Mutating a minibinder against a Helicobacter heptosyltransferase family protein

The target is a lipopolysaccharide heptosyltransferase family protein from Helicobacter.

Target sequence: MQKRGGGGNSKLILINPFSHTATHTLPLESYIEIIAHISNMQNCIPVVAAYPQIHDYFLEALSTWKNETKQEISNLIIFQNDDDILNLAALIEEMDYVISPSTGTIHLASNLGVPTIGLFSAYDTKKWGTKSKQYVILPYEKTQMNENDIQQAITQTLHILQENIKNE

Starting binder sequence: MRRRRLSREELLRVVVSLFRESMAVYERVARGDDEGLTGEERQLYDVGVEILSNPEWRRDFGRYVVEYDQ

Predicted structure:
């Protein structure tokens, strides 16, 4: 993928809300709230990559969120991934930050030298902890996070991102 | 400042190297040798699980390992 002007002042933030392997993660609508906040940050552009069958699911969730909150997300880039790992790697290499649960995507980003913010369950961090990465710890052993847990995770994620951008 | 893009060959090297290392750690854990894993090795195990549970990643790994070794 060729990207003109991608090296300007804008930060491209990949948000990956999808996981095959995490024991639990935020609901998809909570990742959409993270995306919405990022879209309102100065000089930040949220990016989501979705496979074809996940693409429609994400668009439906996004539409539902907009209807329920009466908000818009005007600068979100939705990259339709064709299920080729090299295309995903190329996209990630273009990003300034990656926000993701514990999944292969965040580790691919780390190996490509892209800064990451992980949203890991307490179980995932306890069993498989990563001390070299920035992360937000989700409560262990809950099958559903309560509303306060979700808001704390969203707040912590955005705080870490904002601190990274400020310290550049 | 414009960051230099990685070539396809450089991207292929990163992906194949990660997947090989991940499968080596996965096989070690599958044999019951899971004591002493570093945090990085535990992350590699996670990638190995995803390769085996995600048919597209498994297909791509098999295909790209052959291509890279040529």
């Amino acid at each position: 993928m060729q990207k003109r002007g991608g090296g300007g002042n804008s930060k491209l933030i990949l948000i990956n809300p999808f996981s095959h392997t995490a024991t639990h993660t935020l609901p998809l609508e909570s990742y959409i709230e993270i995306i919405a906040h990022i879209s309102n940050m100065q000089n930040c552009i949220p990016v989501v990559a979705a496979y074809p069958q996940i693409h429609d699911y994400f668009l439906e969730a996004l539409s539902t969120w907009k209807n329920e909150t009466k908000q818009e997300i005007s600068n979100l880039i939705i990259f339709q991934n064709d299920d080729d790992i090299l295309n995903l790697a190329a996209l990630i290499e273009e990003m300034d930050y990656v926000i993701s649960p514990s999944t292969g995507t965040i580790h691919l980003a780390s190996n490509l030298g892209v800064p990451t913010i992980g949203l890991f369950s307490a179980y995932d961090t306890k069993k498989w902890g990563t001390k070299s990465k920035q992360y937000v710890i989700l409560p262990y052993e809950k099958t559903q996070m309560n509303e306060n847990d979700i808001q704390q995770a969203i707040t912590q994620t955005l705080h870490i991102l904002q601190e990274n951008i400020k310290n550049e | 400042m414009r960051r230099r893009r990685l070539s396809r060959e450089e991207l292929l090297r990163v992906v194949v190297s990660l997947f090989r290392e991940s499968m080596a750690v996965y096989e070690r854990v599958a044999r019951g040798d899971d004591e002493g894993l570093t945090g990085e090795e535990r992350q590699l195990y996670d990638v190995g699980v995803e390769i085996l549970s995600n048919p597209e990643w498994r297909r791509d790994f098999g295909r790209y390992v052959v291509e890279y070794d040529q």

All structures and outcomes here are computed rather than measured, and real binding may differ.

The first mutant carries L12I, V15A and S17E in the binder's first helix. Leu12 rests against target Leu86 and Val15 against Ile85 and Leu86, while Ser17 has no steady partner. Predicted affinity is far lower, and no reliable binding position emerges. The smaller alanine may leave a hydrophobic patch poorly covered, although the three effects cannot be separated.

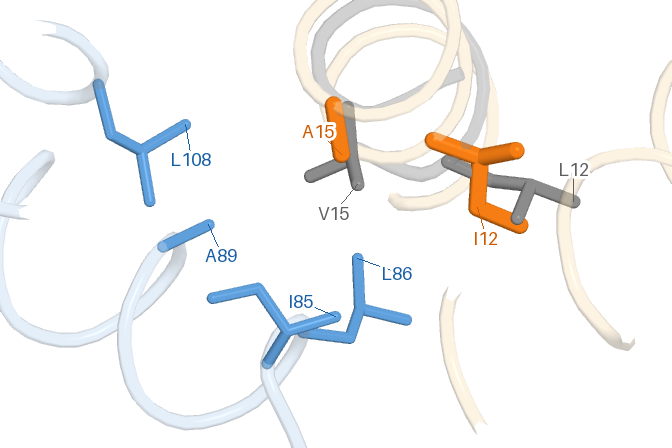
V15A and L12I near target Ile85, Leu86, Ala89 and Leu108, with old side chains gray, new ones orange and target residues blue. Dashes in these pictures mark polar contacts in a single prediction; the text follows the consensus of the predictions, so the two can differ.

The starting design remains the parent sequence for E21R, G39P and D60R. Glu21 makes no lasting contact, Gly39 grazes target Gly129, and Asp60, in the third helix, touches target Ile85 and hydrogen-bonds to its backbone, close to the like-charged Asp84. Computed binding goes down steeply, leaving the complex uncertain. Arginine cannot replace aspartate as a hydrogen-bond acceptor, and proline may disturb the second helix.

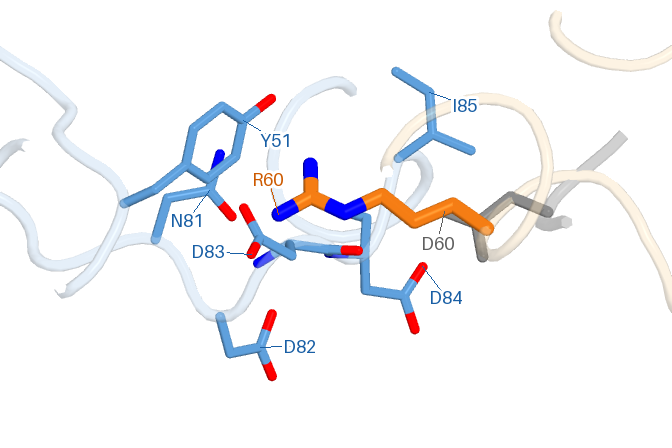
D60R, overlaid on the parent's pose, with target Tyr51, Asn81, Asp82, Asp83, Asp84 and Ile85.

L18I and D46R alter a first-helix leucine that touches target Leu108 and a second-helix aspartate that hydrogen-bonds to target Ser102. Predicted binding is reduced. On the target, Ile18 keeps Leu108 and adds Asn111, while Arg46 bonds to Thr21 and the Ser102 backbone and lies against His107 and Trp128. However, binder Val14 loses target Asn111 and Leu112, and binder Val15 loses Ile85, which may outweigh the gains.

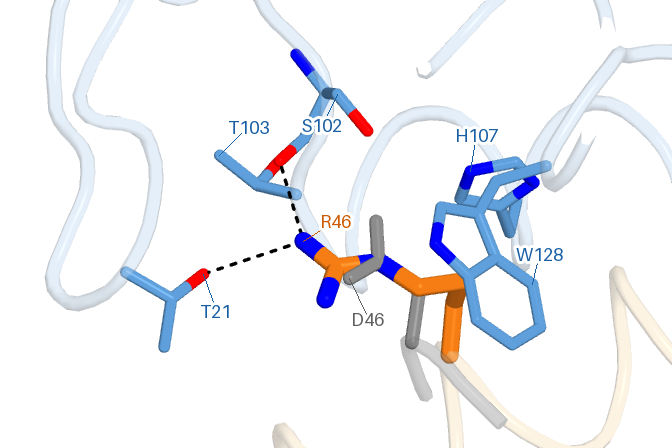
D46R with target Thr21, Ser102, Thr103, His107 and Trp128.

The next mutant combines L6I, E50Q and Y64W. Leu6, in the opening loop, touches target Glu93, and Glu50, in the second helix, hydrogen-bonds to target Thr103 and the Gly104 backbone. Tyr64, in the third, bonds to target Asp84 and covers Ile85 and Leu86. The set is computed to be strongly unfavorable, with no dependable placement. Tryptophan lacks the tyrosine hydroxyl and may fit that site poorly.

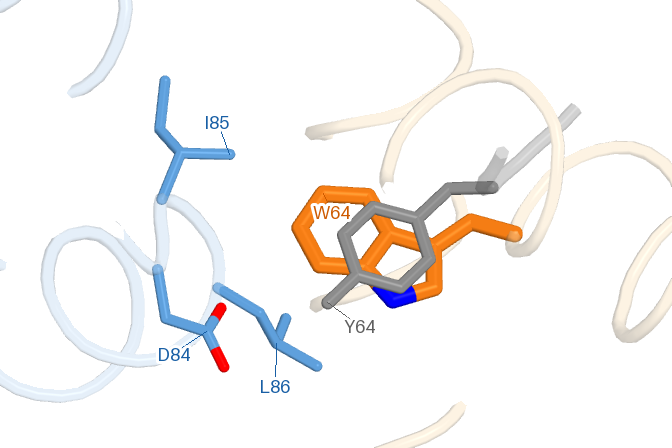
Y64W beside target Asp84, Ile85 and Leu86.

R3S, L11F and R63S change two charges and a first-helix leucine. Arg3 forms a salt bridge with target Glu93 and bonds to the backbones of Glu93 and Met95, Leu11 sits on target Ala89 and Ala90, and Arg63 pairs with target Asp84. The mutant is far inferior by the score, and its contacts are unresolved. Crowding by phenylalanine and the lost salt bridges are both plausible causes.

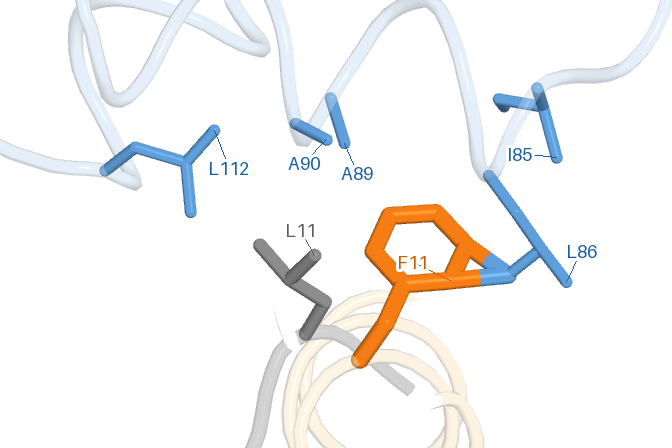
L11F among target Ile85, Leu86, Ala89, Ala90 and Leu112.

D46N and Y64E replace the aspartate bonded to target Ser102 and the tyrosine spanning target Asp84, Ile85 and Leu86. Predicted affinity is much lower, and the binder finds no convincing position. Glutamate removes an aromatic cover and would put negative charge beside Asp84, probably a greater disruption than the change to asparagine.

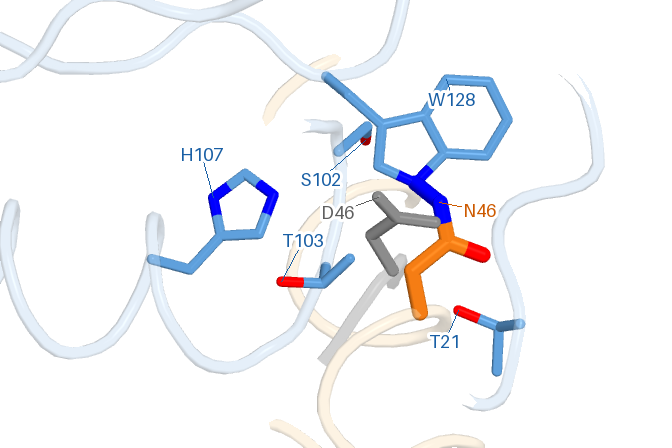
D46N with target Thr21, Ser102, Thr103, His107 and Trp128.

E56I, D60R and R63K all lie in the third helix, where Glu56 touches target Asp83, Asp60 bonds to the target's Ile85 backbone, and Arg63 pairs with target Asp84. Predicted binding is greatly reduced, with no trustworthy complex. Removing acids near an acidic loop should ease repulsion, so the backbone bond of Asp60 may matter more than charge matching.

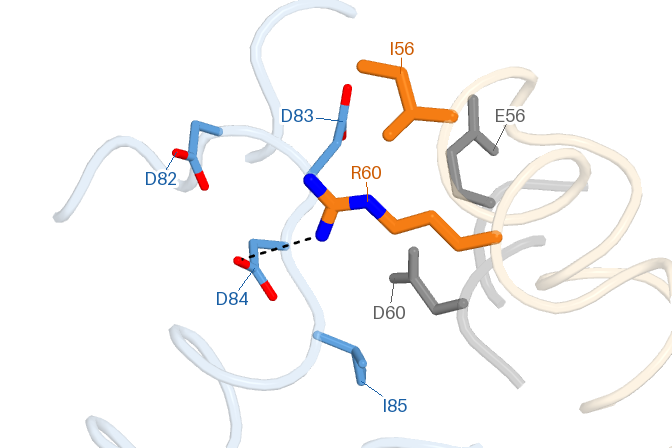
D60R and E56I near target Asp82, Asp83, Asp84 and Ile85.

Another mutant carries S17E, D46L and G48A. Of the original residues, only Asp46 has a steady partner, target Ser102. Predicted binding is essentially unchanged, and the parent sequence is kept. Leu46 leans on target Trp128, binder Arg8 gains a salt bridge to target Asp84, and Glu17 and Ala48 make no steady contact. Hydrophobic packing may compensate for the lost hydrogen bond.

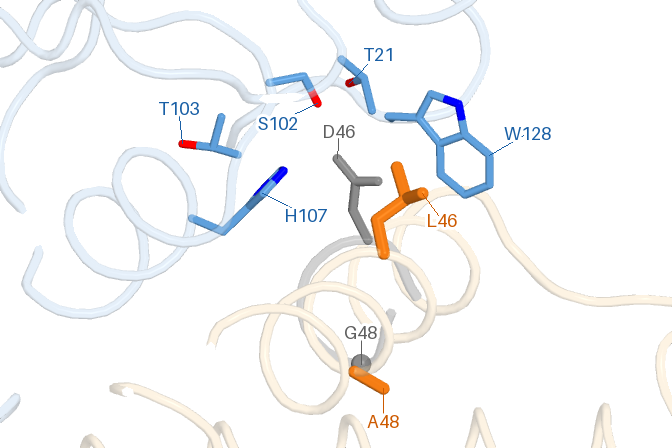
D46L and G48A with target Thr21, Ser102, Thr103, His107 and Trp128.

L6Q and Y45I change the loop leucine against target Glu93 and a second-helix tyrosine against target Trp128. Computed binding goes down sharply, and the new contacts cannot be assigned. Polar glutamine may anchor the loop less well, and isoleucine cannot offer tryptophan a broad aromatic surface.

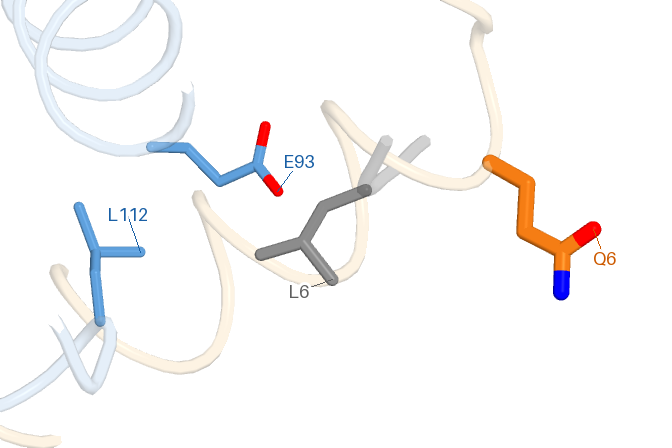
L6Q, overlaid on the parent's pose, with target Glu93 and Leu112.

L18I returns with D60T, altering the contact with target Leu108 and the bond to the target's Ile85 backbone. The pair is computed to be highly unfavorable and yields no reliable arrangement. Threonine may be too short to reproduce the bond, which fits the results with arginine at position 60, but L18I may contribute too.

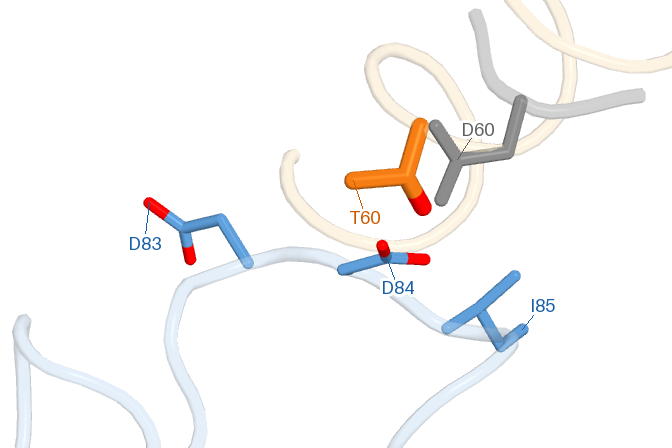
D60T beside target Asp83, Asp84 and Ile85.

R3L and E50I put hydrophobic side chains where Arg3 bonds to target Glu93 and Met95 and Glu50 bonds to target Thr103 and Gly104. Predicted affinity is about the same, and neither mutation is retained. Leu3 only brushes target Arg4, Ile50 nestles against Thr103 and Gly104, and binder Arg42 leaves target Trp128. The original polar bonds appear replaceable, at position 50 perhaps by packing.

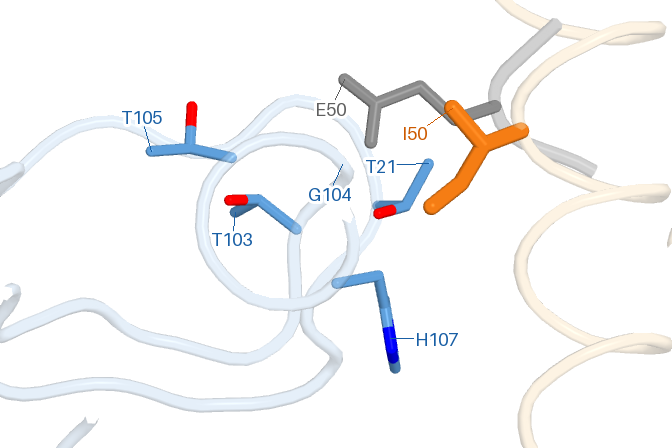
E50I with target Thr21, Thr103, Gly104, Thr105 and His107.

D46E lengthens the acid bonded to target Ser102, and E56Q neutralizes the one beside target Asp83. Predicted binding is improved, and this mutant becomes the parent sequence. Glu46 hydrogen-bonds to target Thr21, Ser102, His107 and the Thr103 backbone, and touches Trp128. Gln56 meets target Tyr51 and bonds to Gln53, while binder Arg8 pairs with target Asp84. Longer reach and reduced repulsion may both help.

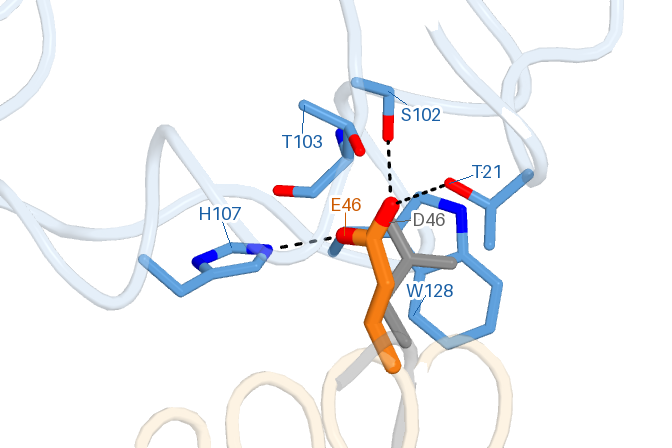
D46E with target Thr21, Ser102, Thr103, His107 and Trp128.

This parent receives R5Q, F19Y and Y64E. Arg5 skims target Glu93, Phe19 in the first helix touches target Ile85, and Tyr64 still bonds to target Asp84 and covers Ile85 and Leu86. Predicted affinity is far lower. Gln5 bonds to target Glu94, but Tyr19 has no steady contact, and binder Glu46 loses its bonds to target Thr21 and Thr103. Glu64 retains packing only with Leu86 and sits near Asp84, suggesting that repulsion and lost coverage hurt both Y64E mutants.

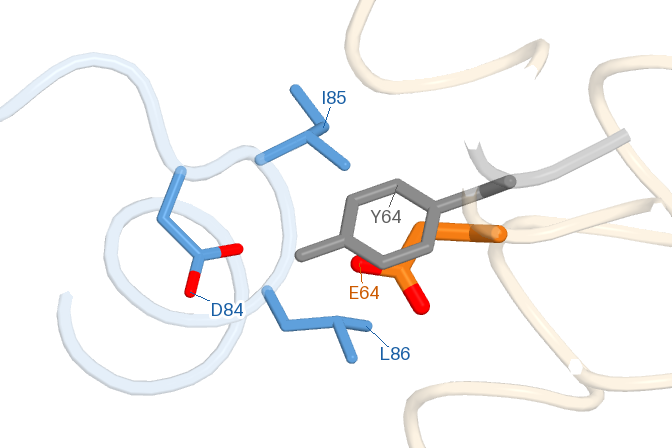
Y64E beside target Asp84, Ile85 and Leu86.

L12I, R42K and R58L come next. Leu12 touches target Leu86, Arg42 in the second helix now lies along target Lys127, and Arg58 has no regular partner. The mutant is inferior by the score. Ile12 keeps Leu86, Lys42 moves to target Trp128, and Leu58 remains unengaged. The Arg8 salt bridge and some packing by binder Glu46 and Glu50 disappear, but the contacts do not identify the responsible mutation.

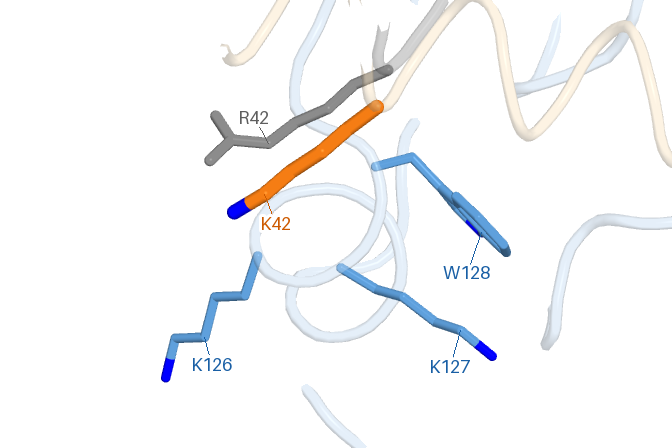
R42K near target Lys126, Lys127 and Trp128.

L12I is then combined with V15L and N54D. Leu12 contacts target Leu86, Val15 contacts target Ile85 and Leu86, and Asn54, in a loop, rests on target His20. Computed binding goes up, and all three mutations enter the parent sequence. Ile12 keeps its partner, Asp54 only grazes His20, and Leu15 reaches target Leu108 as well as Ile85 and Leu86. Binder Gln43 also gains a bond to target Tyr135. Leucine probably fills the hydrophobic patch more fully, consistent with the earlier alanine mutant, although neither change is tested alone.

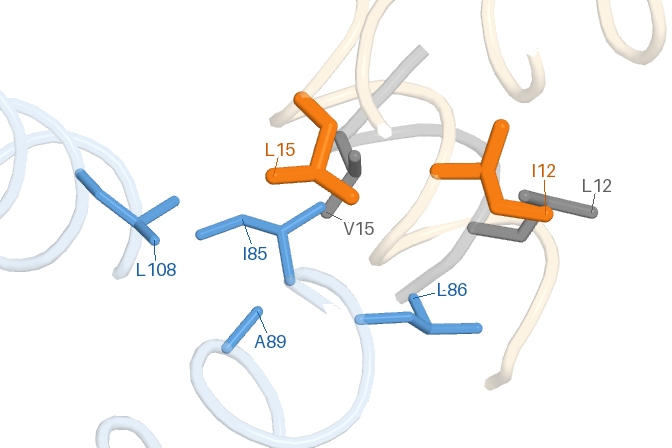
V15L and L12I near target Ile85, Leu86, Ala89 and Leu108.

L6K and V47A change the leucine on target Glu93 and a second-helix valine seated against target Thr103, Gly104 and His107. Predicted binding is reduced. Lys6 keeps the backbone bond to Glu93, adds a salt bridge with it and touches target Leu112, but Ala47 reaches only Thr103. The lost packing may cost more than the new charge pair supplies.

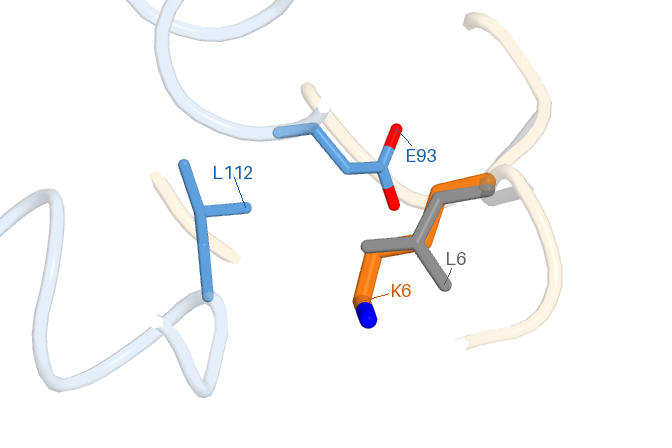
L6K with target Glu93 and Leu112.

Q43D and W57F shorten two side chains. Gln43, in the second helix, touches target His107 and bonds to Tyr135, while Trp57, in the third, spans target Ile85 and Gly104. The combination is computed to be very unfavorable. The binder shifts, with Asp43 keeping only His107 and Phe57 only Ile85. Both replacements may lack the reach to hold the helices in place.

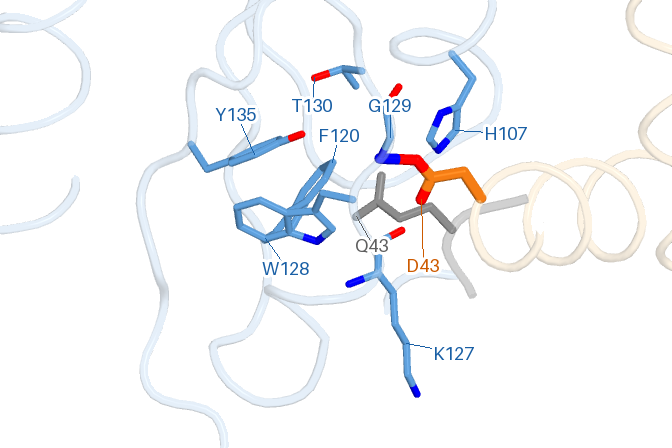
Q43D among target His107, Phe120, Lys127, Trp128, Gly129, Thr130 and Tyr135.

L11I and Q43L alter the leucine on target Leu86, Ala89 and Ala90 and the glutamine linking target His107 and Tyr135. Predicted affinity is much lower. Ile11 exchanges Ala89 for target Glu93, and Leu43 touches His107 and target Trp128 but cannot bond to Tyr135. As in the Q43D mutant, binder Leu18, Glu46 and Val47 lose packing, so glutamine may help position its neighbors.

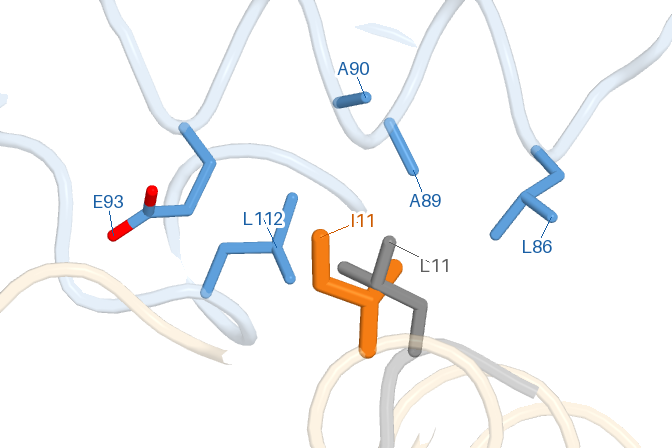
L11I among target Leu86, Ala89, Ala90, Glu93 and Leu112.

L18H and E46T replace the leucine against target His107 and Leu108 and the glutamate that, in this parent, simply rests on target Thr103. Computed binding goes down heavily, and no clear complex remains. A polar ring may suit the leucine's site poorly, and threonine has less reach than glutamate.

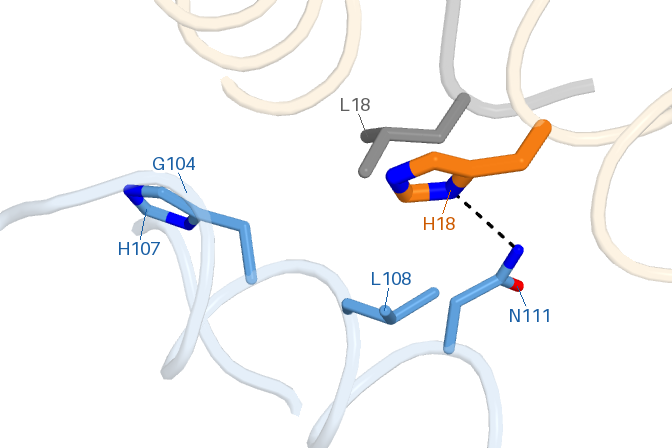
L18H with target Gly104, His107, Leu108 and Asn111.

The best design overall carries L12I, V15L, D46E, N54D and E56Q. Its interface is confidently modelled, and its predicted binding is far better than that of the start.

Final binder sequence: MRRRRLSREELIRVLVSLFRESMAVYERVARGDDEGLTGEERQLYEVGVEILSDPQWRRDFGRYVVEYDQ

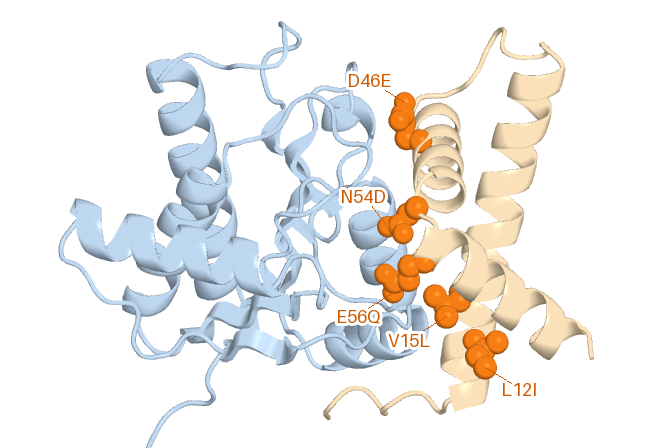
The whole final complex, with the target pale blue, the binder pale orange and side chains that differ from the start as orange spheres.

The predictions favor a binder that covers target Ile85, Leu86, Ala89, Ala90 and Leu108 with aliphatic side chains: leucine at binder positions 11, 15 and 18, and leucine or isoleucine at 12. In the third helix they favor aromatic Trp57 and Tyr64 over the same patch, Asp60 for the target's Ile85 backbone, and neutral Gln56 and positive Arg63 beside target Asp83 and Asp84. In the second helix they favor Val47 against target Thr103, Gly104 and His107, and Gln43 reaching target Tyr135. Binder positions 46 and 50 carry glutamate in the best design but appear to tolerate hydrophobic replacements.

Because the mutations come in groups, these preferences are inferences. The predictions argue against shrinking binder positions 15, 47 or 57, replacing Leu11, Leu18, Gln43 or Asp60, and placing an acid at 64. They also suggest that a new polar contact may not repay the loss of existing hydrophobic packing.